Minibinder variants against a Bacillus HTH cro/C1-type domain-containing protein

The target is an HTH cro/C1-type domain-containing protein from Bacillus.

Target sequence: MKIEENVLGKNIKKLRALKGVSRKEMGKDLKTTYRTVSSWETGEKKPRLNKLEEIANYFNVNTASLLKNEIPDKELLNTIKGEDPVERLARLLYEKYMSVPDKHKPRIEEELLKYANKLTTQIDEEE

Starting binder sequence: SSKKEPKRYVKELKKIFKLLYKATLKGAKEKGISKDDAKYMHMVGVKVSLELMRKNGGASEKNQ

Predicted complex (target, then binder):
């Protein structure tokens, strides 16, 4: 079982997106540079073990999970927790979704994903 | 009336979802994050959150 693609860099980019921070901000938080964070995400450079552990702690995930193709769902949830308006709205969305009868949830998930794609492609020129 | 229930849920959730998208864009703009990065962040968040909600539908943290 060899990791032949940039699994770590893809995971870092995904977690950074979930946390809502720029590469510059992450670099500052981890006492490194925008360029270094970018190089990790592209796979040009790999962080040393100590830095990898710092990255894992930064995202509230286990270090080993950064190297897996699939980060455990519980850890992804910890990454998206926060107190800003985005976190509050995400929590409200979760609560409303959970109130839906189970038989309707698959249909609603499909509709929300389609709507998300529509928002990102159609509303761009408006904002 | 009862056959309109799924449409009502979808309508409410879309409203919250649109507000979430706008809040994401506003927060990204305040942090100097590019619009393209903000859209990527939103879509990642949506996909992950919906997957987690689907998997945790009956096993919320409140009850285990």
């Amino acid at each position: 079982m060899k990791i032949e693609e940039n699994v770590l860099g893809k995971n870092i980019k995904k977690l950074r997106a979930l946390k809502g921070v720029s590469r510059k901000e992450m670099g500052k938080d981890l006492k490194t540079t925008y360029r270094t964070v970018s190089s990790w995400e592209t796979g040009e450079k790999k962080p040393r073990l100590n830095k990898l552990e710092e990255i894992a702690n930064y995202f509230n995930v286990n270090t080993a999970s950064l190297l897996k193709n699939e980060i455990p769902d519980k850890e992804l949830l910890n990454t998206i927790k926060g107190e800003d308006p985005v976190e509050r709205l995400a929590r409200l969305l979760y609560e409303k979704y959970m109130s839906v009868p189970d038989k309707h949830k698959p249909r609603i998930e499909e509709e929300l994903l389609k709507y998300a794609n529509k928002l990102t492609t159609q509303i761009d020129e408006e904002e | 009336s009862s056959k309109k229930e799924p449409k009502r849920y979808v309508k409410e959730l879309k409203k919250i979802f649109k507000l979430l998208y706008k809040a994401t864009l506003k927060g990204a703009k305040e942090k100097g994050i590019s619009k393209d990065d903000a859209k990527y962040m939103h879509m990642v968040g949506v996909k992950v959150s919906l997957e987690l909600m689907r998997k945790n539908g009956g096993a919320s943290e409140k009850n285990q």

All structures and effects on binding are computed by a model, not measured.

The first variant carries M43->E in helix 2 of the binder, where the methionine rests against target A116, N117 and T120. It scores below the starting design, which remains the baseline. The model cannot place the variant reliably, so its contacts are unknown. A likely cost is that a flexible, nonpolar side chain gives way to a carboxylate, which would have to shed water against three residues that offer no positive charge.

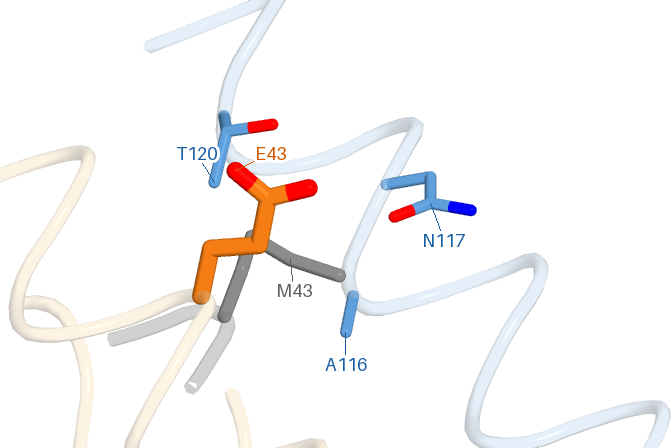
Binder M43->E beside target A116, N117 and T120, with the old side chain in gray, the new one in orange and target residues in blue. These views use one predicted model apiece and draw its polar contacts as dashes; the description keeps to bonds found in a majority of the models.

Y9->H changes a tyrosine early in binder helix 1 that lies against target V100, P101 and I108. Computed binding goes down, and no dependable arrangement of the two chains emerges. Histidine keeps a ring but is smaller and more polar, so it probably covers this hydrophobic patch less well.

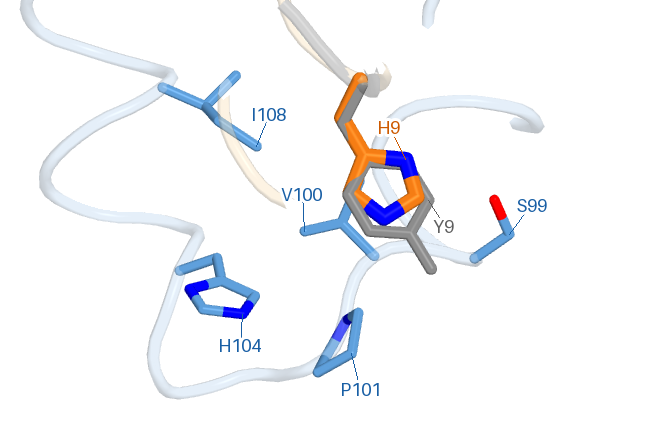
Binder Y9->H, overlaid on the earlier design's pose, near target V100, P101, H104 and I108.

One turn along the same helix, L13->V replaces a leucine that sits among target L93, K96 and L112. The mutation is predicted to destabilize the complex, and the position of the valine is uncertain. Both residues are hydrophobic, which points to shape: valine is a carbon shorter and may not reach the two target leucines. Its branch next to the backbone also suits a helix less well.

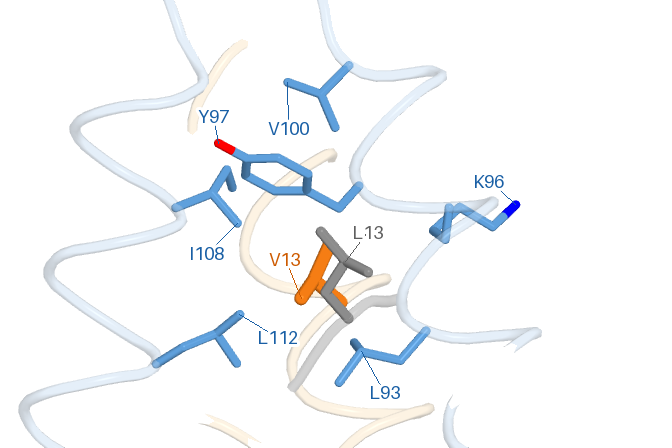
Binder L13->V among target L93, K96, Y97 and L112.

I16->E puts an acid in place of the helix 1 isoleucine that touches target L92, L93 and K96. Predicted affinity is lower than the baseline's, with no trustworthy pose to inspect. Glutamate could in principle pair with target K96, but any such gain seems too small to pay for the loss of nonpolar contact with the leucines.

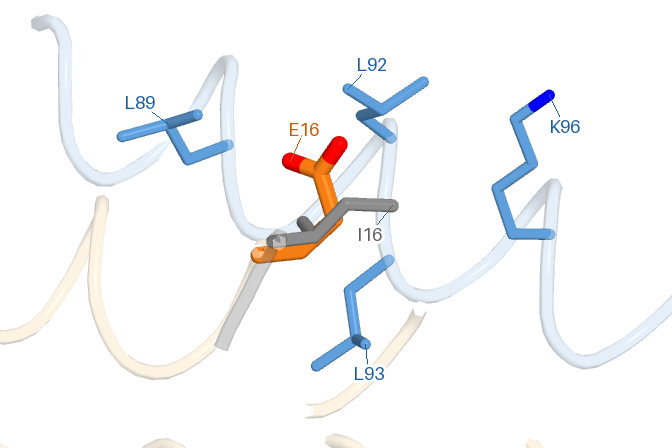
Binder I16->E, overlaid on the earlier design's pose, with target L89, L92, L93 and K96.

The next variant combines L13->P and E51->R. Binder L13 contacts target L93, K96 and L112, while binder E51, in helix 2, has no consistent partner on the target. The pair scores below the baseline, and the model does not settle on a binding mode. Proline is the natural suspect, since it lacks the backbone NH that a helix needs and removes the leucine's reach, but this variant does not separate the two mutations.

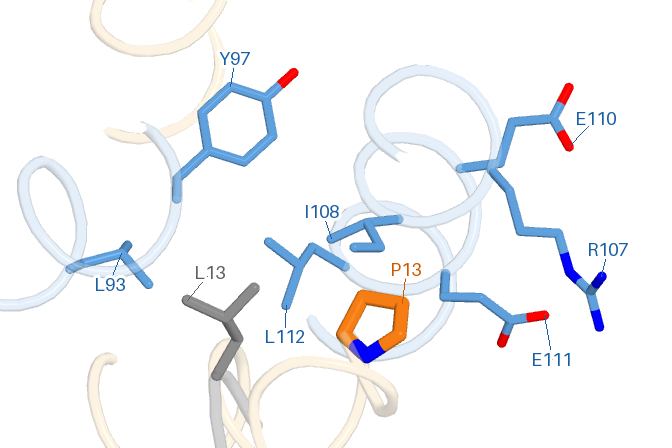
Binder L13->P, overlaid on the earlier design's pose, near target L93, Y97, I108 and L112.

I16->K brings a positive charge to the binder position where isoleucine meets target L92, L93 and K96. This variant is expected to be a weaker binder, and its contacts cannot be read with confidence. Repulsion from target K96 may contribute. Since both charges fare poorly here, however, the simpler inference is that the target leucines need a hydrophobic partner.

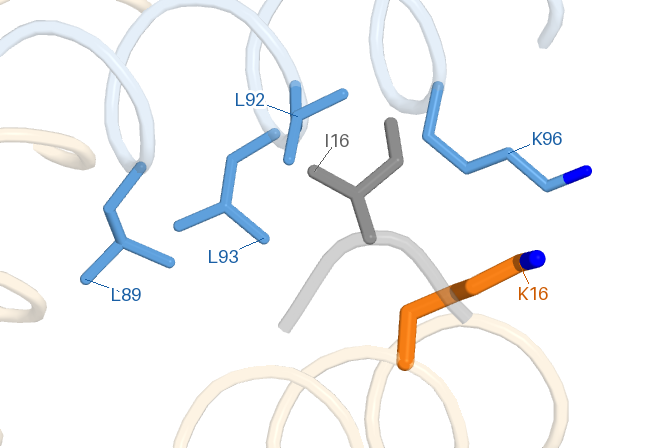
Binder I16->K facing target L89, L92, L93 and K96.

F17->M exchanges the helix 1 phenylalanine that lies against target L93, L112, Y115 and A116. Computed binding goes up, and the variant becomes the baseline. Binder M17 keeps target L112, Y115 and A116 but not L93 in this structure, and binder V44 loses its contact with target K14. The contacts alone therefore do not explain the gain. Possibly a flexible methionine fits between these residues with less strain than a rigid ring.

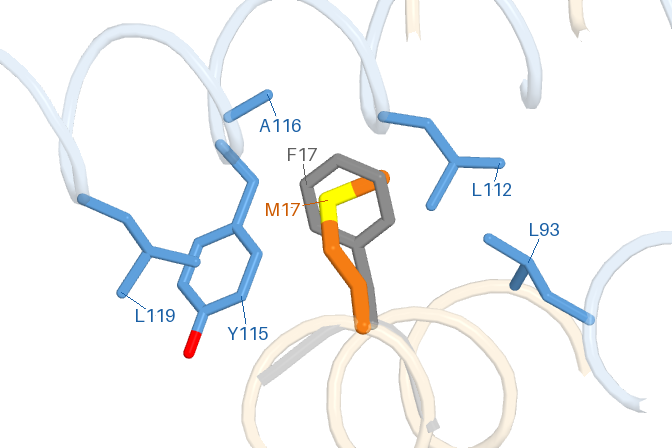
Binder F17->M with target L93, L112, Y115 and A116.

With M17 in place, A23->W in helix 1 is paired with M41->V in helix 2. The alanine only grazes target V86 and L89, and the methionine touches target G20. Together the mutations are predicted to destabilize the complex, and neither is kept. The binder shifts on the target: its W23 finds no lasting contact, and its V41 lies against target A17 and L18. Binder K31 gains a backbone hydrogen bond with target R16, contact with V21 and a salt bridge to E25. Meanwhile binder L20 leaves target A90, binder Y21 loses its hydrogen bond to the backbone of target L119, and binder H42 leaves target T120. The shift appears to cost more than it returns, though either mutation could be its cause.

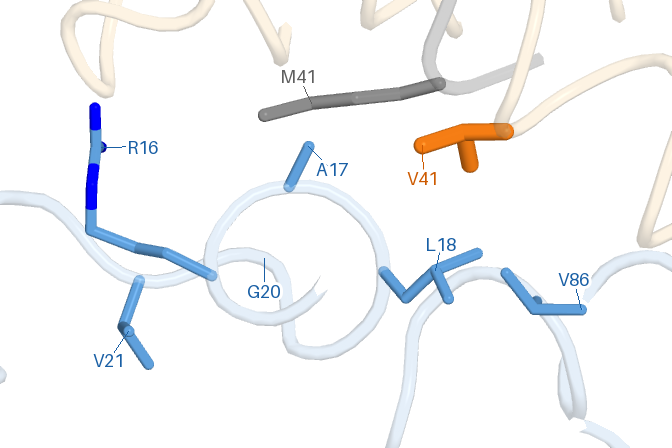
Binder M41->V near target A17, L18 and G20.

I16->M and R54->F also alter one residue on each binder helix. The isoleucine contacts target L92, L93 and K96, and the arginine forms a salt bridge with target E109. Predicted affinity is far lower, and no reliable complex is obtained. Phenylalanine cannot replace the charge pair, and methionine may cover the target leucines less snugly than isoleucine. How the loss divides between them is unknown.

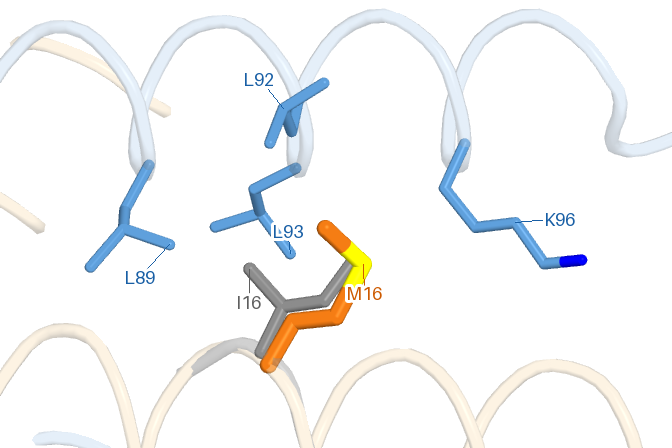
Binder I16->M beside target L89, L92, L93 and K96.

E12->L and L13->F change neighbors in helix 1. In the baseline, binder E12 forms a salt bridge with target K96, and binder L13 fits among target L93, K96, Y97 and L112. The variant scores far below the baseline, with its placement unresolved. The acid needed for the salt bridge is gone, and the ring may be too bulky for the leucine's space. All the replacements at position 13 are consistent with a close fit for leucine, although only valine is tested alone.

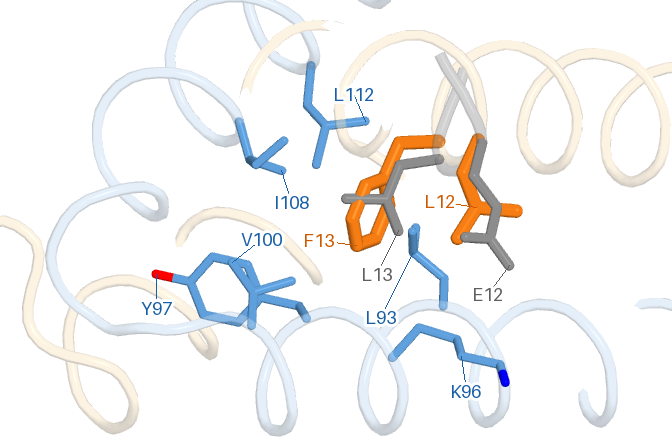
Binder E12->L and L13->F with target L93, K96, Y97 and L112.

A23->W appears again, now with K39->S in helix 2. Binder A23 makes only glancing contact with target V86 and L89, and binder K39 leans on target T120. Computed binding drops sharply, and the model gives no firm pose. Serine is probably too short to take over the lysine's contact. Both variants containing W23 lose ground, which suggests that tryptophan fits poorly here, but each carries a second mutation.

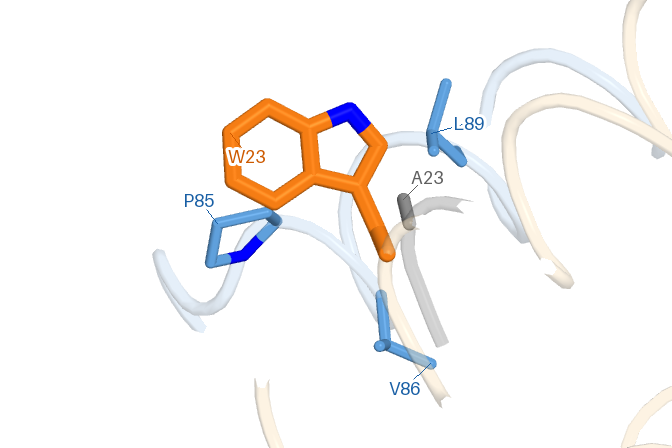
Binder A23->W near target P85, V86 and L89.

G27->R adds a long, charged side chain late in helix 1, where the glycine has no regular contact with the target. The mutation is predicted to stabilize the complex and joins M17 in the baseline. Binder R27 forms a salt bridge with D84, in a target loop, and lies against target V86. Arginine plausibly suits this spot because its charged tip can meet the acid while its aliphatic stem covers the valine. Replacing glycine may also steady the helix.

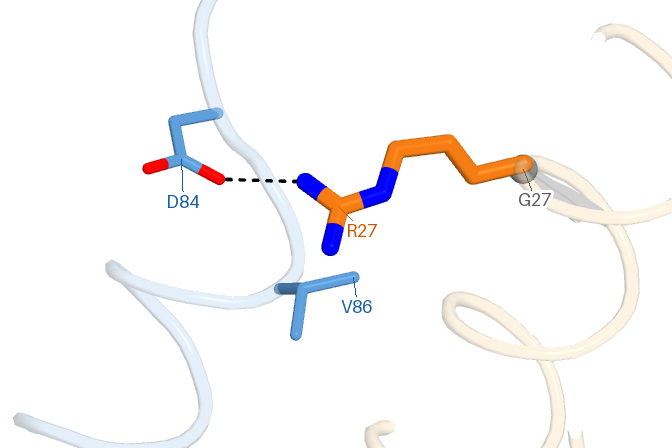
Binder G27->R with target D84 and V86, the old binder overlaid on the new pose.

G45->Y and M53->G add a side chain at one point in helix 2 and remove one at another. Binder G45 has no stable target contact, whereas binder M53 touches target L93, Y94 and Y97. Predicted affinity is far higher, and both mutations are carried forward. Binder Y45 nestles among target L18, I80, V86 and A90 and hydrogen bonds to the backbone of L18, while binder G53 only brushes target Y94, Y97, M98 and K105. Elsewhere, binder K31 gains a hydrogen bond to the backbone of target G20, binder D37 a salt bridge with target R16, and binder Y40 a contact with target K13. An appealing reading is that tyrosine fills a hydrophobic hollow left empty by glycine. Removing the methionine could also let the helix seat differently, so the credit belongs to the pair.

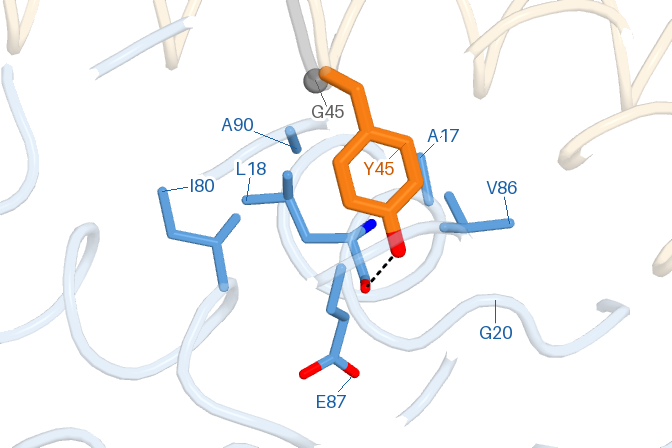
Binder G45->Y among target L18, I80, V86 and A90, the old binder overlaid on the new pose.

Y40->E and H42->F are made together in helix 2 of this new baseline. The tyrosine rests on target K13 and A17, and the histidine is in marginal contact with target A116, L119 and T120. The variant scores about level with the baseline and is not adopted. Binder E40 forms salt bridges with target K13 and R23, and binder F42 sits more fully against the histidine's three neighbors. Binder D37 switches its salt bridge from target R16 to R23, binder Y21 gains a hydrogen bond to the backbone of target L119, and binder N56 loses one to target Y94. The gains and losses may cancel, and salt bridges exposed to water often add little.

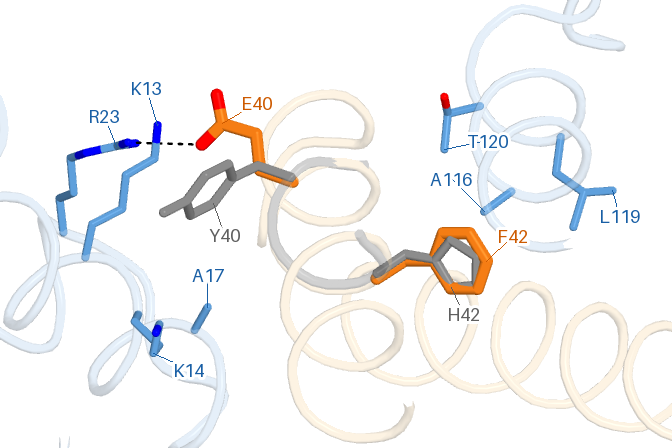
Binder Y40->E and H42->F with target K13, A17, R23, A116, L119 and T120.

In helix 1, K14->R is combined with L25->F. Binder K14 pairs with target E111 and lies along target Y115, while binder L25 has no persistent contact. Computed binding is essentially unchanged, so the baseline stands. The arginine keeps target Y115 but not the salt bridge, and the phenylalanine reaches target I123. Binder A23 gains contact with target V86, but binder V10, Y21 and N56 lose interactions with target E111, T120 and Y94, respectively. The added nonpolar contact seems only to offset what is given up.

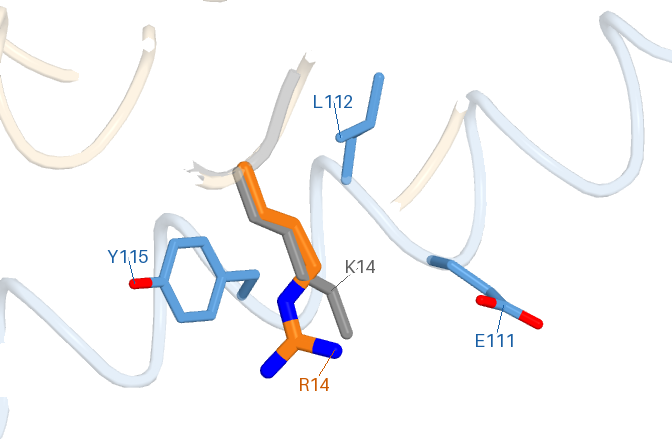
Binder K14->R beside target E111, L112 and Y115.

Y40->F removes just the hydroxyl from the binder ring that touches target K13 and A17. Predicted affinity stays about the same, and tyrosine is retained. Phenylalanine meets the same two residues, suggesting that the ring makes the contact and the hydroxyl contributes little.

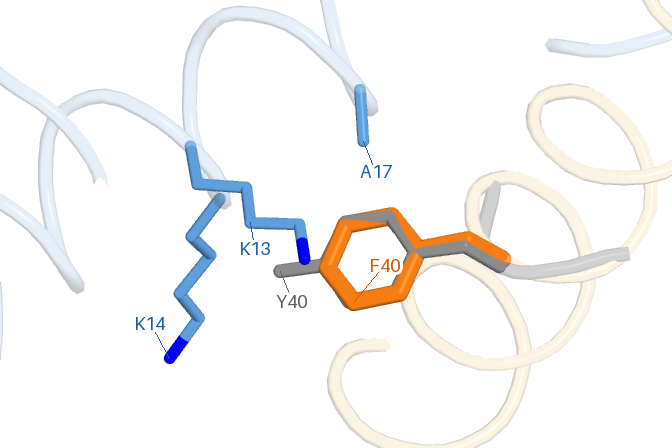
Binder Y40->F against target K13, K14 and A17.

Y45->R replaces the binder tyrosine that contacts target L18, I80, V86 and A90 and hydrogen bonds to the L18 backbone. The variant is expected to bind about as well as the baseline, which keeps Y45. Arginine preserves the hydrogen bond and the contacts with target L18, V86 and A90, though not I80. Binder D37, V46 and N56 also lose interactions with target R16, A116 and Y94, respectively, at no evident net cost. The site apparently accepts a long side chain with some nonpolar surface and a hydrogen bond donor, aromatic or not.

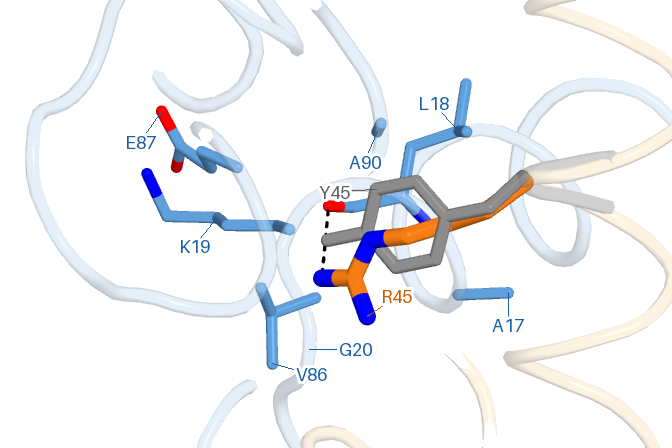
Binder Y45->R among target L18, V86 and A90.

E51->R and G57->E alter the charges toward the end of helix 2. Binder E51 sits close to another acid, target E70, and binder G57 skims target M98, D102 and K105. The pair is predicted to leave the stability of the complex about where it was, and is not kept. Binder R51 forms salt bridges with target E70 and D73, touches target L76 and hydrogen bonds to the backbone of target I71. However, binder E57 now lies near the like charge of target D73, and binder K55 loses its salt bridge to target E70. Binder L50 also parts from target L93, and binder N56 loses its hydrogen bond to target Y94. One repulsion may have been traded for another, and the effect of R51 alone remains untested.

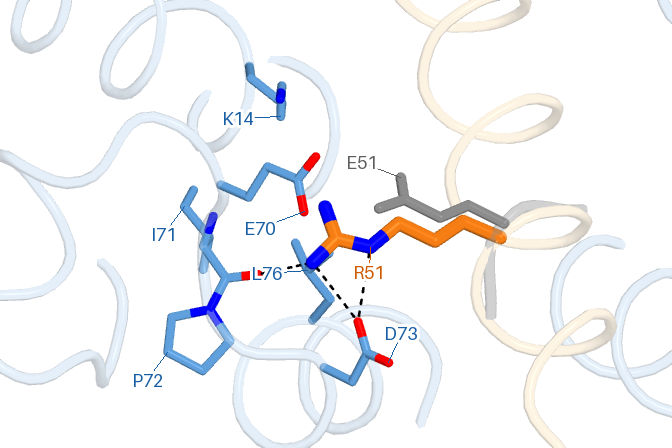
Binder E51->R with target E70, I71, D73 and L76.

The best design overall carries F17->M, G27->R, G45->Y and M53->G, and its predicted affinity is far higher than that of the starting design.

Final binder sequence: SSKKEPKRYVKELKKIMKLLYKATLKRAKEKGISKDDAKYMHMVYVKVSLELGRKNGGASEKNQ

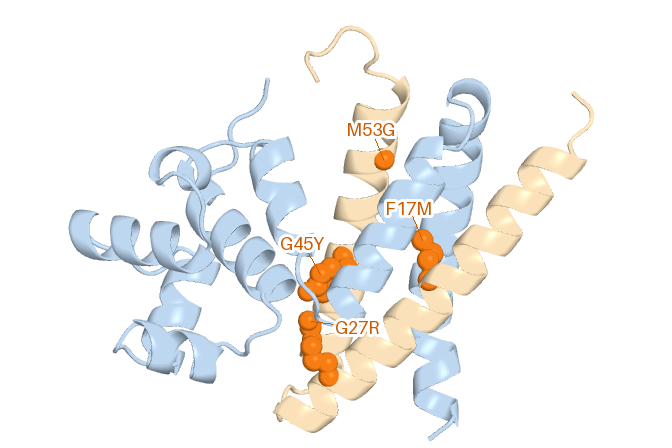
The whole final complex, with the target in pale blue, the binder in pale orange and the side chains that differ from the start as orange spheres.

The predictions favor a binder whose first helix presents a closely fitted hydrophobic face. That means tyrosine at binder position 9 against target V100, P101 and I108, leucine at 13 against target L93 and L112, and isoleucine at 16 against target L92 and L93. At binder position 17, beside target L112 and Y115, methionine is preferred to phenylalanine. On helix 2, they favor methionine over glutamate at 43, against target A116 and T120. They also favor a long hydrogen bond donor at 45, tyrosine or arginine, reaching target L18, V86 and A90, although this is seen only together with glycine at 53.

Around this core, the favored charges complement the target's. Binder R27 next to target D84 has direct support, while the pairs of binder E12 with target K96 and binder R54 with target E109 look worth keeping on the weaker evidence of double mutations. Binder position 40 is comparatively tolerant, and extra contacts do not always raise computed binding. The predictions argue against charge at binder position 16, an acid at 43, histidine at 9 and valine at 13, and, less certainly, against proline or phenylalanine at 13 and tryptophan at 23.